# Mutating an antibody Fv against a SWIM-type domain-containing protein

The surface this antibody covers is made of helices and neighboring loops, with both hydrophobic and charged side chains. It belongs to a SWIM-type domain-containing protein from Physalacriaceae.

Target: MPLSILQLADAIIDSVEPTGVTDDALHRLQAVFPDSLILAALDIIDRENVIKYETISGHVHYEVAGSTGTHTVNIGLSLGPASSFCSCPAYIYSVLLYKTHLMCKHVLAVRLAERIRVCNRRAMGQEELAVTLQHRYTNVS

Starting Fv: VH: QVQLVQSGAEVKKPGSSVKVSCKASGYAFKFSTYSWVRQAPGQGLEWIGGIRAYSGKTNYNAKFQGRVTITVDKSTTTAYMELSSLRSEDTAVYFCARGGIFRIPTPLEVWGQGTTVTVSS VL: DIQMTQSPSSLSASVGDRVTITCKASQSISNYLAWYQQKPGKAPKFLIYAASTRASGVPDRFSGSGSGTDFTLTISSLQPEDFATYFCQQYYSASLTFGQGTKLEIK

Predicted structure:
Amino acid sequence: MPLSILQLADAIIDSVEPTGVTDDALHRLQAVFPDSLILAALDIIDRENVIKYETISGHVHYEVAGSTGTHTVNIGLSLGPASSFCSCPAYIYSVLLYKTHLMCKHVLAVRLAERIRVCNRRAMGQEELAVTLQHRYTNVS
Amino acid sequence: QVQLVQSGAEVKKPGSSVKVSCKASGYAFKFSTYSWVRQAPGQGLEWIGGIRAYSGKTNYNAKFQGRVTITVDKSTTTAYMELSSLRSEDTAVYFCARGGIFRIPTPLEVWGQGTTVTVSS
Amino acid sequence: DIQMTQSPSSLSASVGDRVTITCKASQSISNYLAWYQQKPGKAPKFLIYAASTRASGVPDRFSGSGSGTDFTLTISSLQPEDFATYFCQQYYSASLTFGQGTKLEIK
């Protein structure tokens, strides 16, 4: 796996301070992400569509509400070269398959929302999590 | 080196409208919020309203709701504030200010030079 | 609306003095508070945000503190260029509000 533009992108995102996206942070983000992607991610955050689910045991996942449904986002994964996941078509096709993008707008939105501490937080019990996972994975095969 | 340059002074009659412009540095315009703040002679600062340049989403001080319209023109990187039904108490210096790249509300990091609006018969 | 009350409304001080200006919010605003300096005939100048973080280029003699409802701006050793009016401003709510200002005068 190349020490690559993705590692640089992660470092740039991690440099964002909780007080918000400064001019300097925006310049750094523009070095690795197109303006349209940054704006789409910020729009998701501004609409309060980044929802953080946290269990009593400390497990975390995110849901990003969209016009066609909710997308599941995970960050901080220890899965090979990619440390994040999104269930949206852009992640599957543009990030994973065609490799034309470093991440989708949903992953970027979640990452930025965490840095500036603006996620809508929700608690999820272990039973609720089990039902949620059962619906998502048994129906997919 | 980001700067906001405002339109020139205006003298208006009561009952008329004024539209003040605020030309911004272009590189962050779409990402930023813009606020309008006024200061009557010898008085403090009063926030009028703000706009997110990307979406055009506005938020107004209730005192001005119904009399103020804030807009942006992304192609010219210019924000506008129009205040209607002017009264003598609207005599003030009107400032535009750019907030941070994200979030409404934000601190007002960069300020224009101000536009004096005088309302007199 | 969140009301911001500054104290004092004016004060006189000499070069080299330490001065303190306070700002009270009518409800908790966490640390979403900014300070501005304004000289006559000029636009306000951004000094401090997040209650205590200096904006770029602001001298070390300016410091801010506080959280919740009570906030303080301190100038540790006044310089001639510091005589101005100072405003606090909350950005916790979408409806921004300013304190009424504190005029800092020489002697």

All complexes here are modeled, and all binding outcomes are predicted rather than measured. Numbering is sequential along each chain, with antibody residues marked VH or VL. Each mutant is built on and compared with the template, the best design so far.

## VH Phe102Tyr

Is the VH Phe102Tyr mutant predicted to bind more strongly than the starting Fv?

Result: No, about equally. In CDR-H3, VH Phe102 packs against target Val21, Leu42, Ile45 and Ile116. Tyrosine keeps Ile116 but otherwise lies against target Thr19 and Gly20, hydrogen bonding to the Thr19 backbone. That bond may offset the lost hydrophobic contact. Phenylalanine stays.

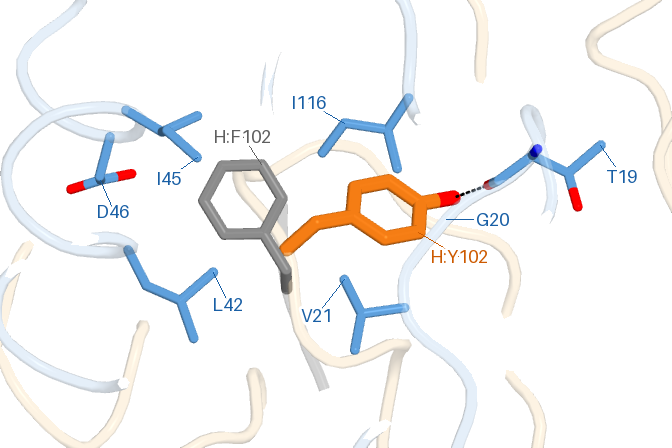
VH Phe102Tyr, with the old side chain gray, the new one orange, and target residues including Thr19, Leu42 and Ile116 blue. Dashes in these pictures mark polar contacts in a single prediction; the text counts only contacts that most of the models share.

## VH Phe31His

Imagine the template with only VH Phe31His changed. How would its affinity compare?

Result: Predicted affinity is lower. VH Phe31, in CDR-H1, nestles among target Leu26, Asp35, Ile38, Leu39 and Leu42. The mutant cannot be placed reliably, but histidine is probably too polar for this largely aliphatic patch. The template stands.

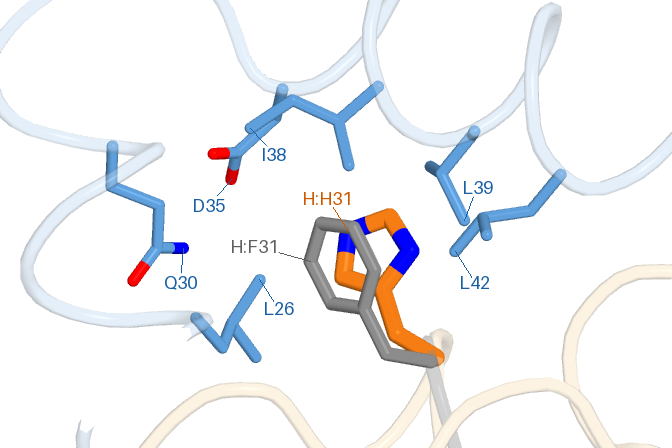
VH Phe31His overlaid on the template's pose, near target Leu26, Ile38, Leu39 and Leu42.

## VH Lys57Tyr

What is the verdict on VH Lys57Tyr?

Result: Neutral, as modeled. VH Lys57, in CDR-H2, only grazes target Asp46, and tyrosine finds no lasting contact, so little seems lost or gained. The mutation is not kept.

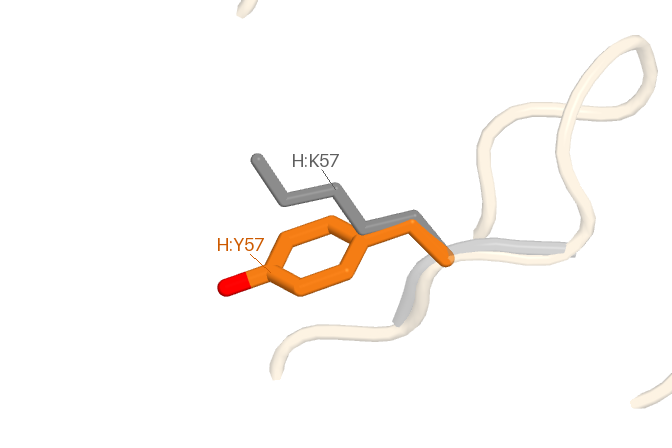
VH Lys57Tyr, with the template overlaid on the mutant's pose and no target residue near enough to draw.

## VH Lys57Arg

What does VH Lys57Arg do to the interaction?

Result: It tightens the predicted interaction. Where lysine hardly reaches target Asp46, arginine forms a salt bridge. It also rests against target Arg47, whose like charge is apparently tolerated, perhaps because flat guanidinium groups can stack. This mutant becomes the template.

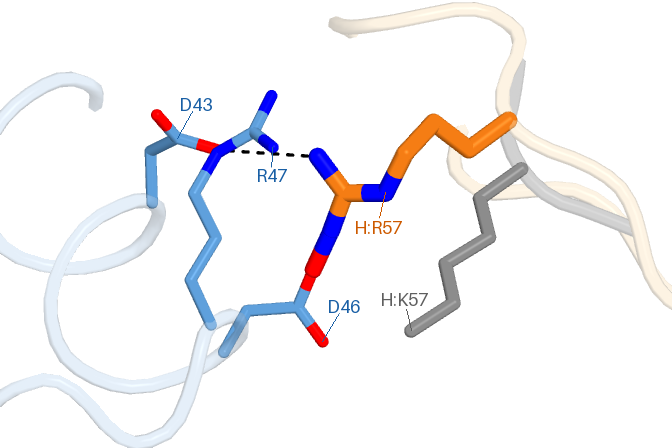
VH Lys57Arg beside target Asp43, Asp46 and Arg47.

## VH Gly99Asp and Ile101Val

Do VH Gly99Asp and Ile101Val together make a stronger binder?

Result: No, predicted binding is weaker. Neither residue at VH 99 holds a target contact. VH Ile101 lies against target Val21, Asp23 and Leu26, whereas the shorter valine meets only Thr22, though VH Phe31 picks up target Leu42. Lost packing or altered CDR-H3 flexibility could be responsible. Neither mutation is kept.

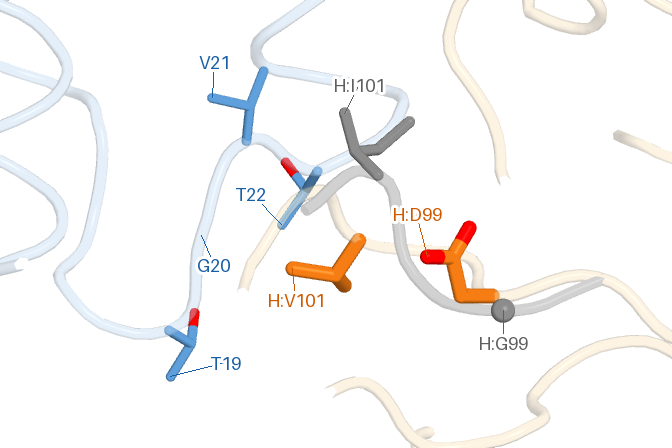
VH Gly99Asp and Ile101Val near target Thr19 through Thr22, with the template overlaid on the mutant's pose.

## VH Phe31Met and Arg57Lys

Suppose the template carries VH Phe31Met and Arg57Lys. How does affinity compare?

Result: It is predicted to be far lower, and no dependable binding geometry emerges. The pair removes both the ring against the target's Leu26 and Leu39 patch and the arginine bridging to target Asp46. Lysine has already fared worse than arginine here, while methionine's share is uncertain. Both are discarded.

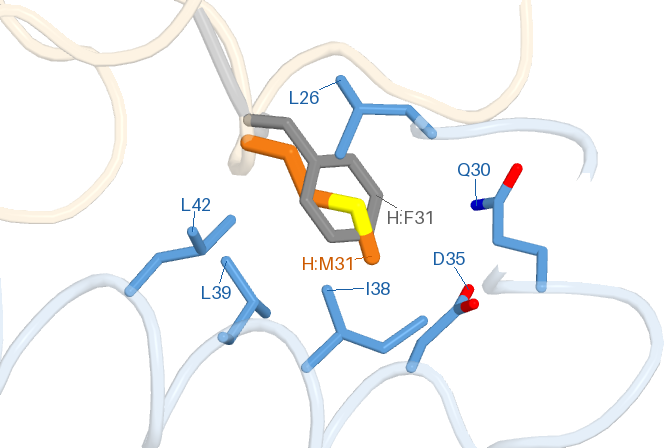
VH Phe31Met among target Leu26, Ile38, Leu39 and Leu42.

## VH Ile101Pro

What is the verdict on VH Ile101Pro?

Result: Detrimental, by prediction. Proline gives up isoleucine's contacts with target Val21, Asp23 and Leu26. Nearby, VH Phe102 loses target Ile45 while VH Arg103 gains target Glu48, suggesting that proline's constrained backbone also reshapes the loop. Isoleucine stays.

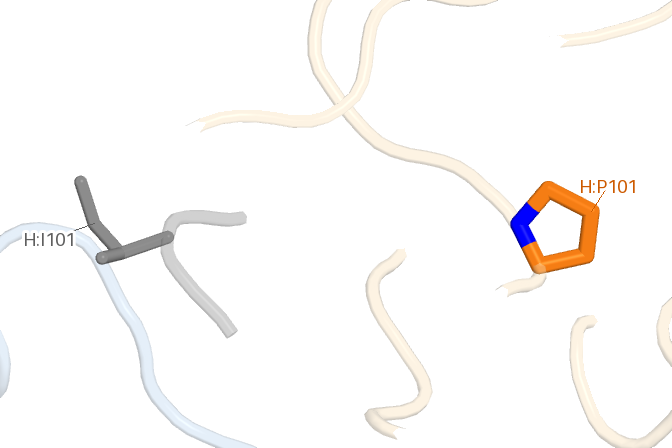
VH Ile101Pro, with the template overlaid on the mutant's pose and no target residue within drawing range.

## VH Phe102Leu and Ile104Asn

How do VH Phe102Leu and Ile104Asn affect the interaction?

Result: They tighten it in the model. Leucine keeps target Leu42 but releases Ile45 and Ile116, and asparagine only brushes target Asp46, where isoleucine was packed. VH Phe31 gains target Leu42, while VH Lys30 loses a salt bridge to target Asp35. These contacts do not explain the gain, and neither mutation can be credited alone. Both enter the template.

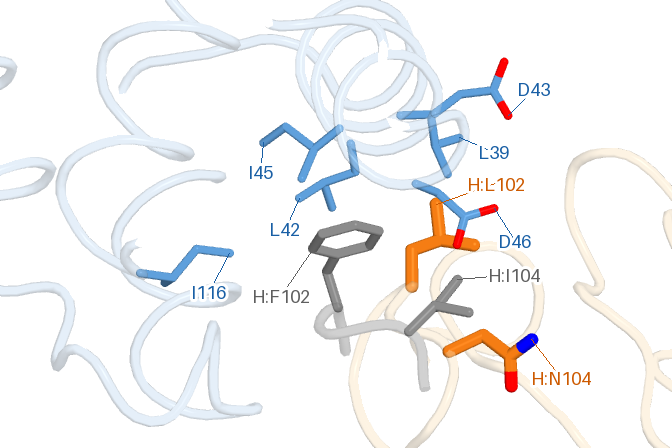
VH Phe102Leu and Ile104Asn near target Leu42, Ile45, Asp46 and Ile116.

## VH Lys30Met

Is the VH Lys30Met mutant a stronger binder than the template?

Result: No, it is predicted to be weaker. Both side chains at this CDR-H1 position lean on target Leu39, so the contacts offer no explanation. Losing a positive charge near target Asp35 may matter. Lysine stays.

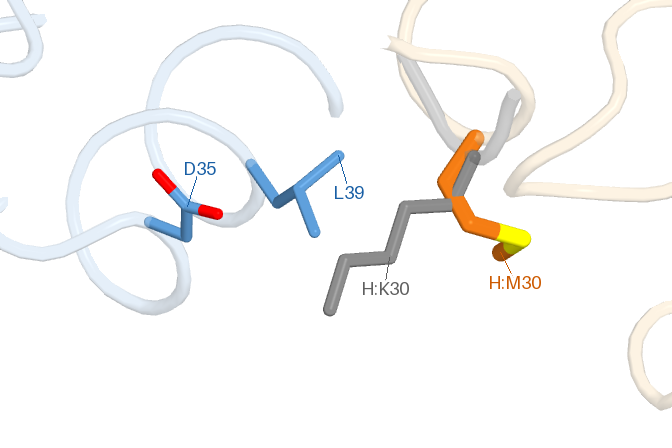
VH Lys30Met beside target Asp35 and Leu39.

## VH Phe31Ile and Arg52Ala

Imagine adding VH Phe31Ile and Arg52Ala. Where would affinity stand?

Result: Far below the template's, by prediction. The pair removes the ring from the target's hydrophobic patch and the CDR-H2 arginine that packs and forms a salt bridge with target Asp46. The mutant's placement is uncertain, and either loss could dominate. Neither mutation is kept.

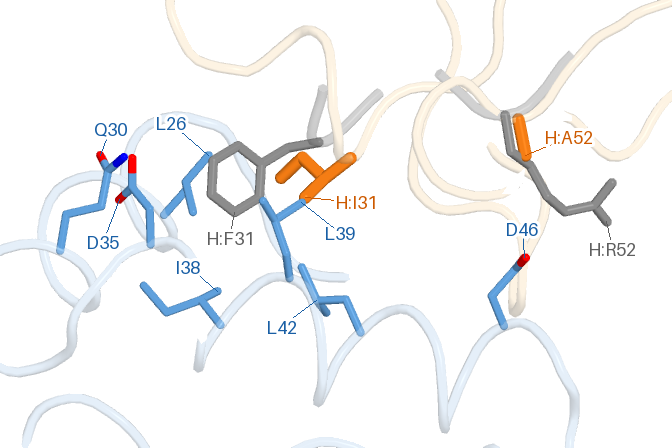
VH Phe31Ile and Arg52Ala overlaid on the template's pose, near target Leu26, Leu39 and Asp46.

## VH Ser32Tyr

What is the verdict on VH Ser32Tyr?

Result: Beneficial, as modeled. This CDR-H1 serine has no stable target partner, whereas the longer tyrosine reaches target Asp23, packing against it and forming a hydrogen bond. That seems to outweigh VH Tyr27 losing its hydrogen bond and packing with target His27. This mutant becomes the template.

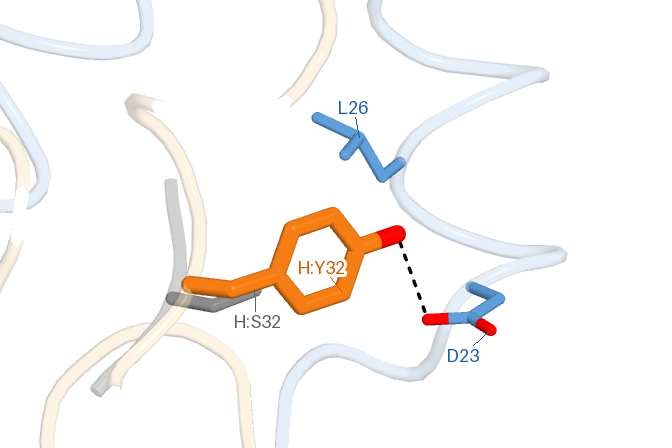
VH Ser32Tyr beside target Asp23 and Leu26.

## VH Leu102Lys

What does VH Leu102Lys do to the interaction?

Result: It greatly loosens the predicted interaction. Leucine sits against target Leu42, but lysine merely skims target Thr19 and Gly20, probably because burying a charge on that hydrophobic surface is costly. Leucine stays.

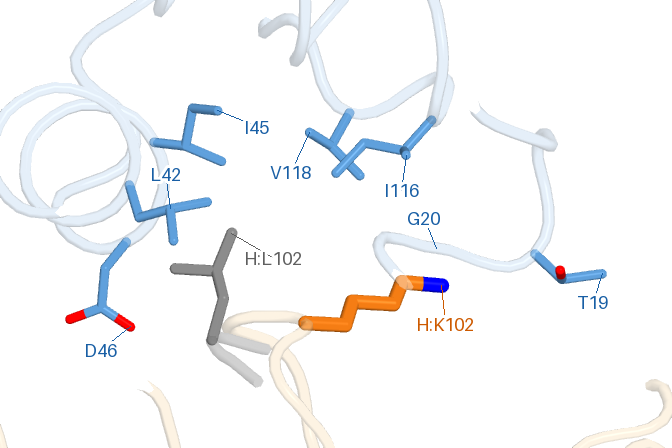
VH Leu102Lys near target Thr19, Gly20 and Leu42.

## VH Phe31Pro and Arg57Asp

Does a mutant with VH Phe31Pro and Arg57Asp bind more strongly?

Result: No, predicted binding is far weaker. Proline retains target Leu26 and Leu39 but loses Asp35, Ile38 and Leu42. Aspartate trades the salt bridge with target Asp46 for one with Arg47. New packing of VH Tyr32 on target Leu26 and VH Ile101 on target Leu42 does not compensate. Poorer hydrophobic coverage and repulsion from target Asp46 may both contribute. The template stands.

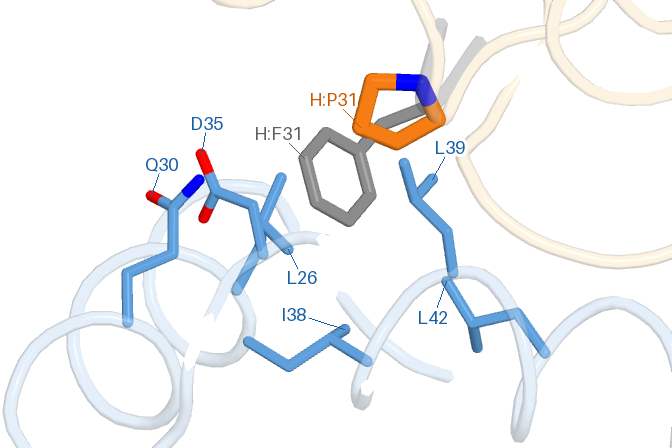
VH Phe31Pro among target Leu26, Ile38, Leu39 and Leu42.

## VH Leu102Phe and Asn104Thr

Suppose only VH Leu102Phe and Asn104Thr distinguish a mutant from the template. How does affinity compare?

Result: Predicted affinity is roughly unchanged. Phenylalanine, like leucine, contacts target Leu42. In the current template, VH Asn104 lies against target Gly20 and Val21 and hydrogen bonds to the Val21 backbone, whereas threonine just grazes target Thr19. That bond may be dispensable, or phenylalanine may compensate. Neither mutation is kept.

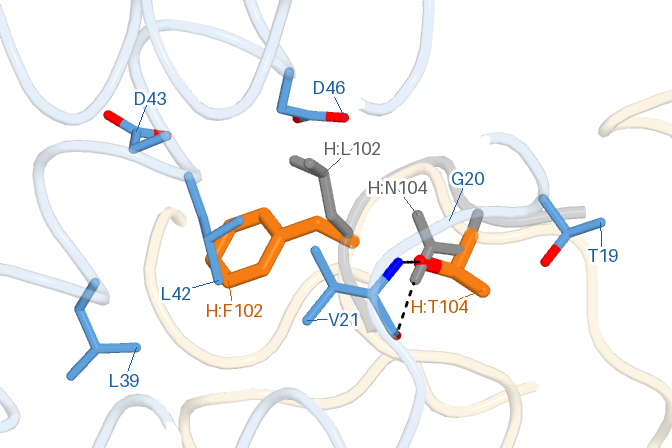
VH Leu102Phe and Asn104Thr near target Thr19, Gly20, Val21 and Leu42.

## VH Tyr32Ala

What is the verdict on VH Tyr32Ala?

Result: Detrimental to predicted binding. Alanine loses the hydrogen bond and packing with target Asp23, and the antibody shifts. VH Tyr27 regains target His27, but packing is lost between VH Arg52 and target Asp46 and between VH Ile101 and target Val21. Tyrosine appears to steady the wider interface, and it stays.

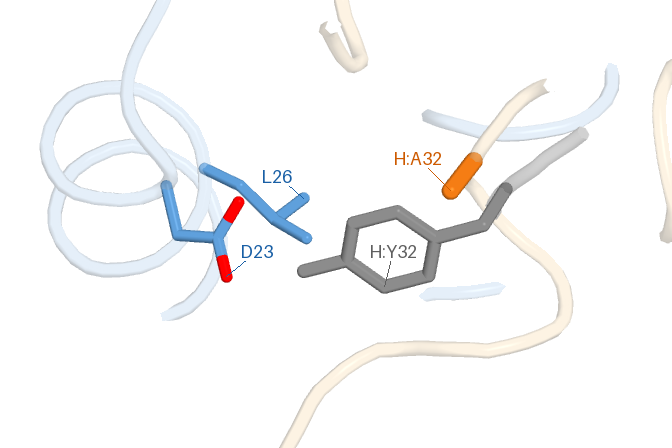
VH Tyr32Ala beside target Asp23 and Leu26.

## VH Ser32Tyr, Lys57Arg, Phe102Leu and Ile104Asn

The best design carries these four mutations. It is predicted to bind far better than the starting Fv, with a confidently modeled interface.

Final Fv: VH: QVQLVQSGAEVKKPGSSVKVSCKASGYAFKFYTYSWVRQAPGQGLEWIGGIRAYSGRTNYNAKFQGRVTITVDKSTTTAYMELSSLRSEDTAVYFCARGGILRNPTPLEVWGQGTTVTVSS VL: DIQMTQSPSSLSASVGDRVTITCKASQSISNYLAWYQQKPGKAPKFLIYAASTRASGVPDRFSGSGSGTDFTLTISSLQPEDFATYFCQQYYSASLTFGQGTKLEIK

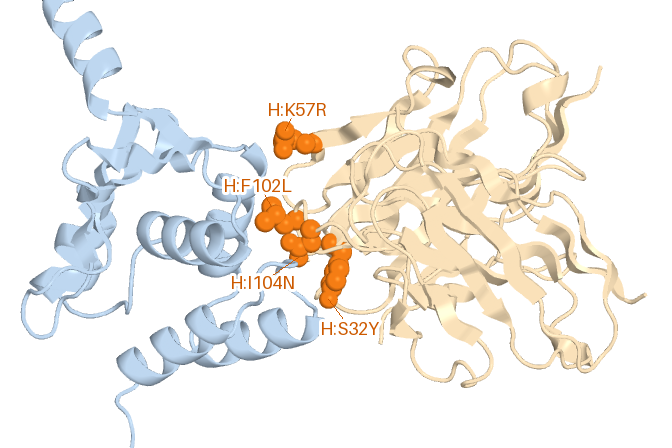
The whole final complex, with the target pale blue, the antibody pale orange and the mutated side chains as orange spheres.

What does this target want from a binder? The predictions favor hydrophobic side chains over its aliphatic surface: phenylalanine at VH 31 against target Leu26, Ile38, Leu39 and Leu42, isoleucine at VH 101 against target Val21 and Leu26, and leucine or phenylalanine at VH 102 against target Leu42.

Around that core, they favor positive charges and hydrogen bond donors facing the target's acids. VH Arg57 joins VH Arg52 at target Asp46, VH Tyr32 joins VH Arg98 at target Asp23, and lysine outperforms methionine at VH 30. A small polar residue appears acceptable at VH 104.

The predictions disfavor histidine at VH 31, alanine at VH 32, proline at VH 101 and especially lysine at VH 102. They also weigh heavily against replacing VH Phe31 together with either VH Arg52 or VH Arg57.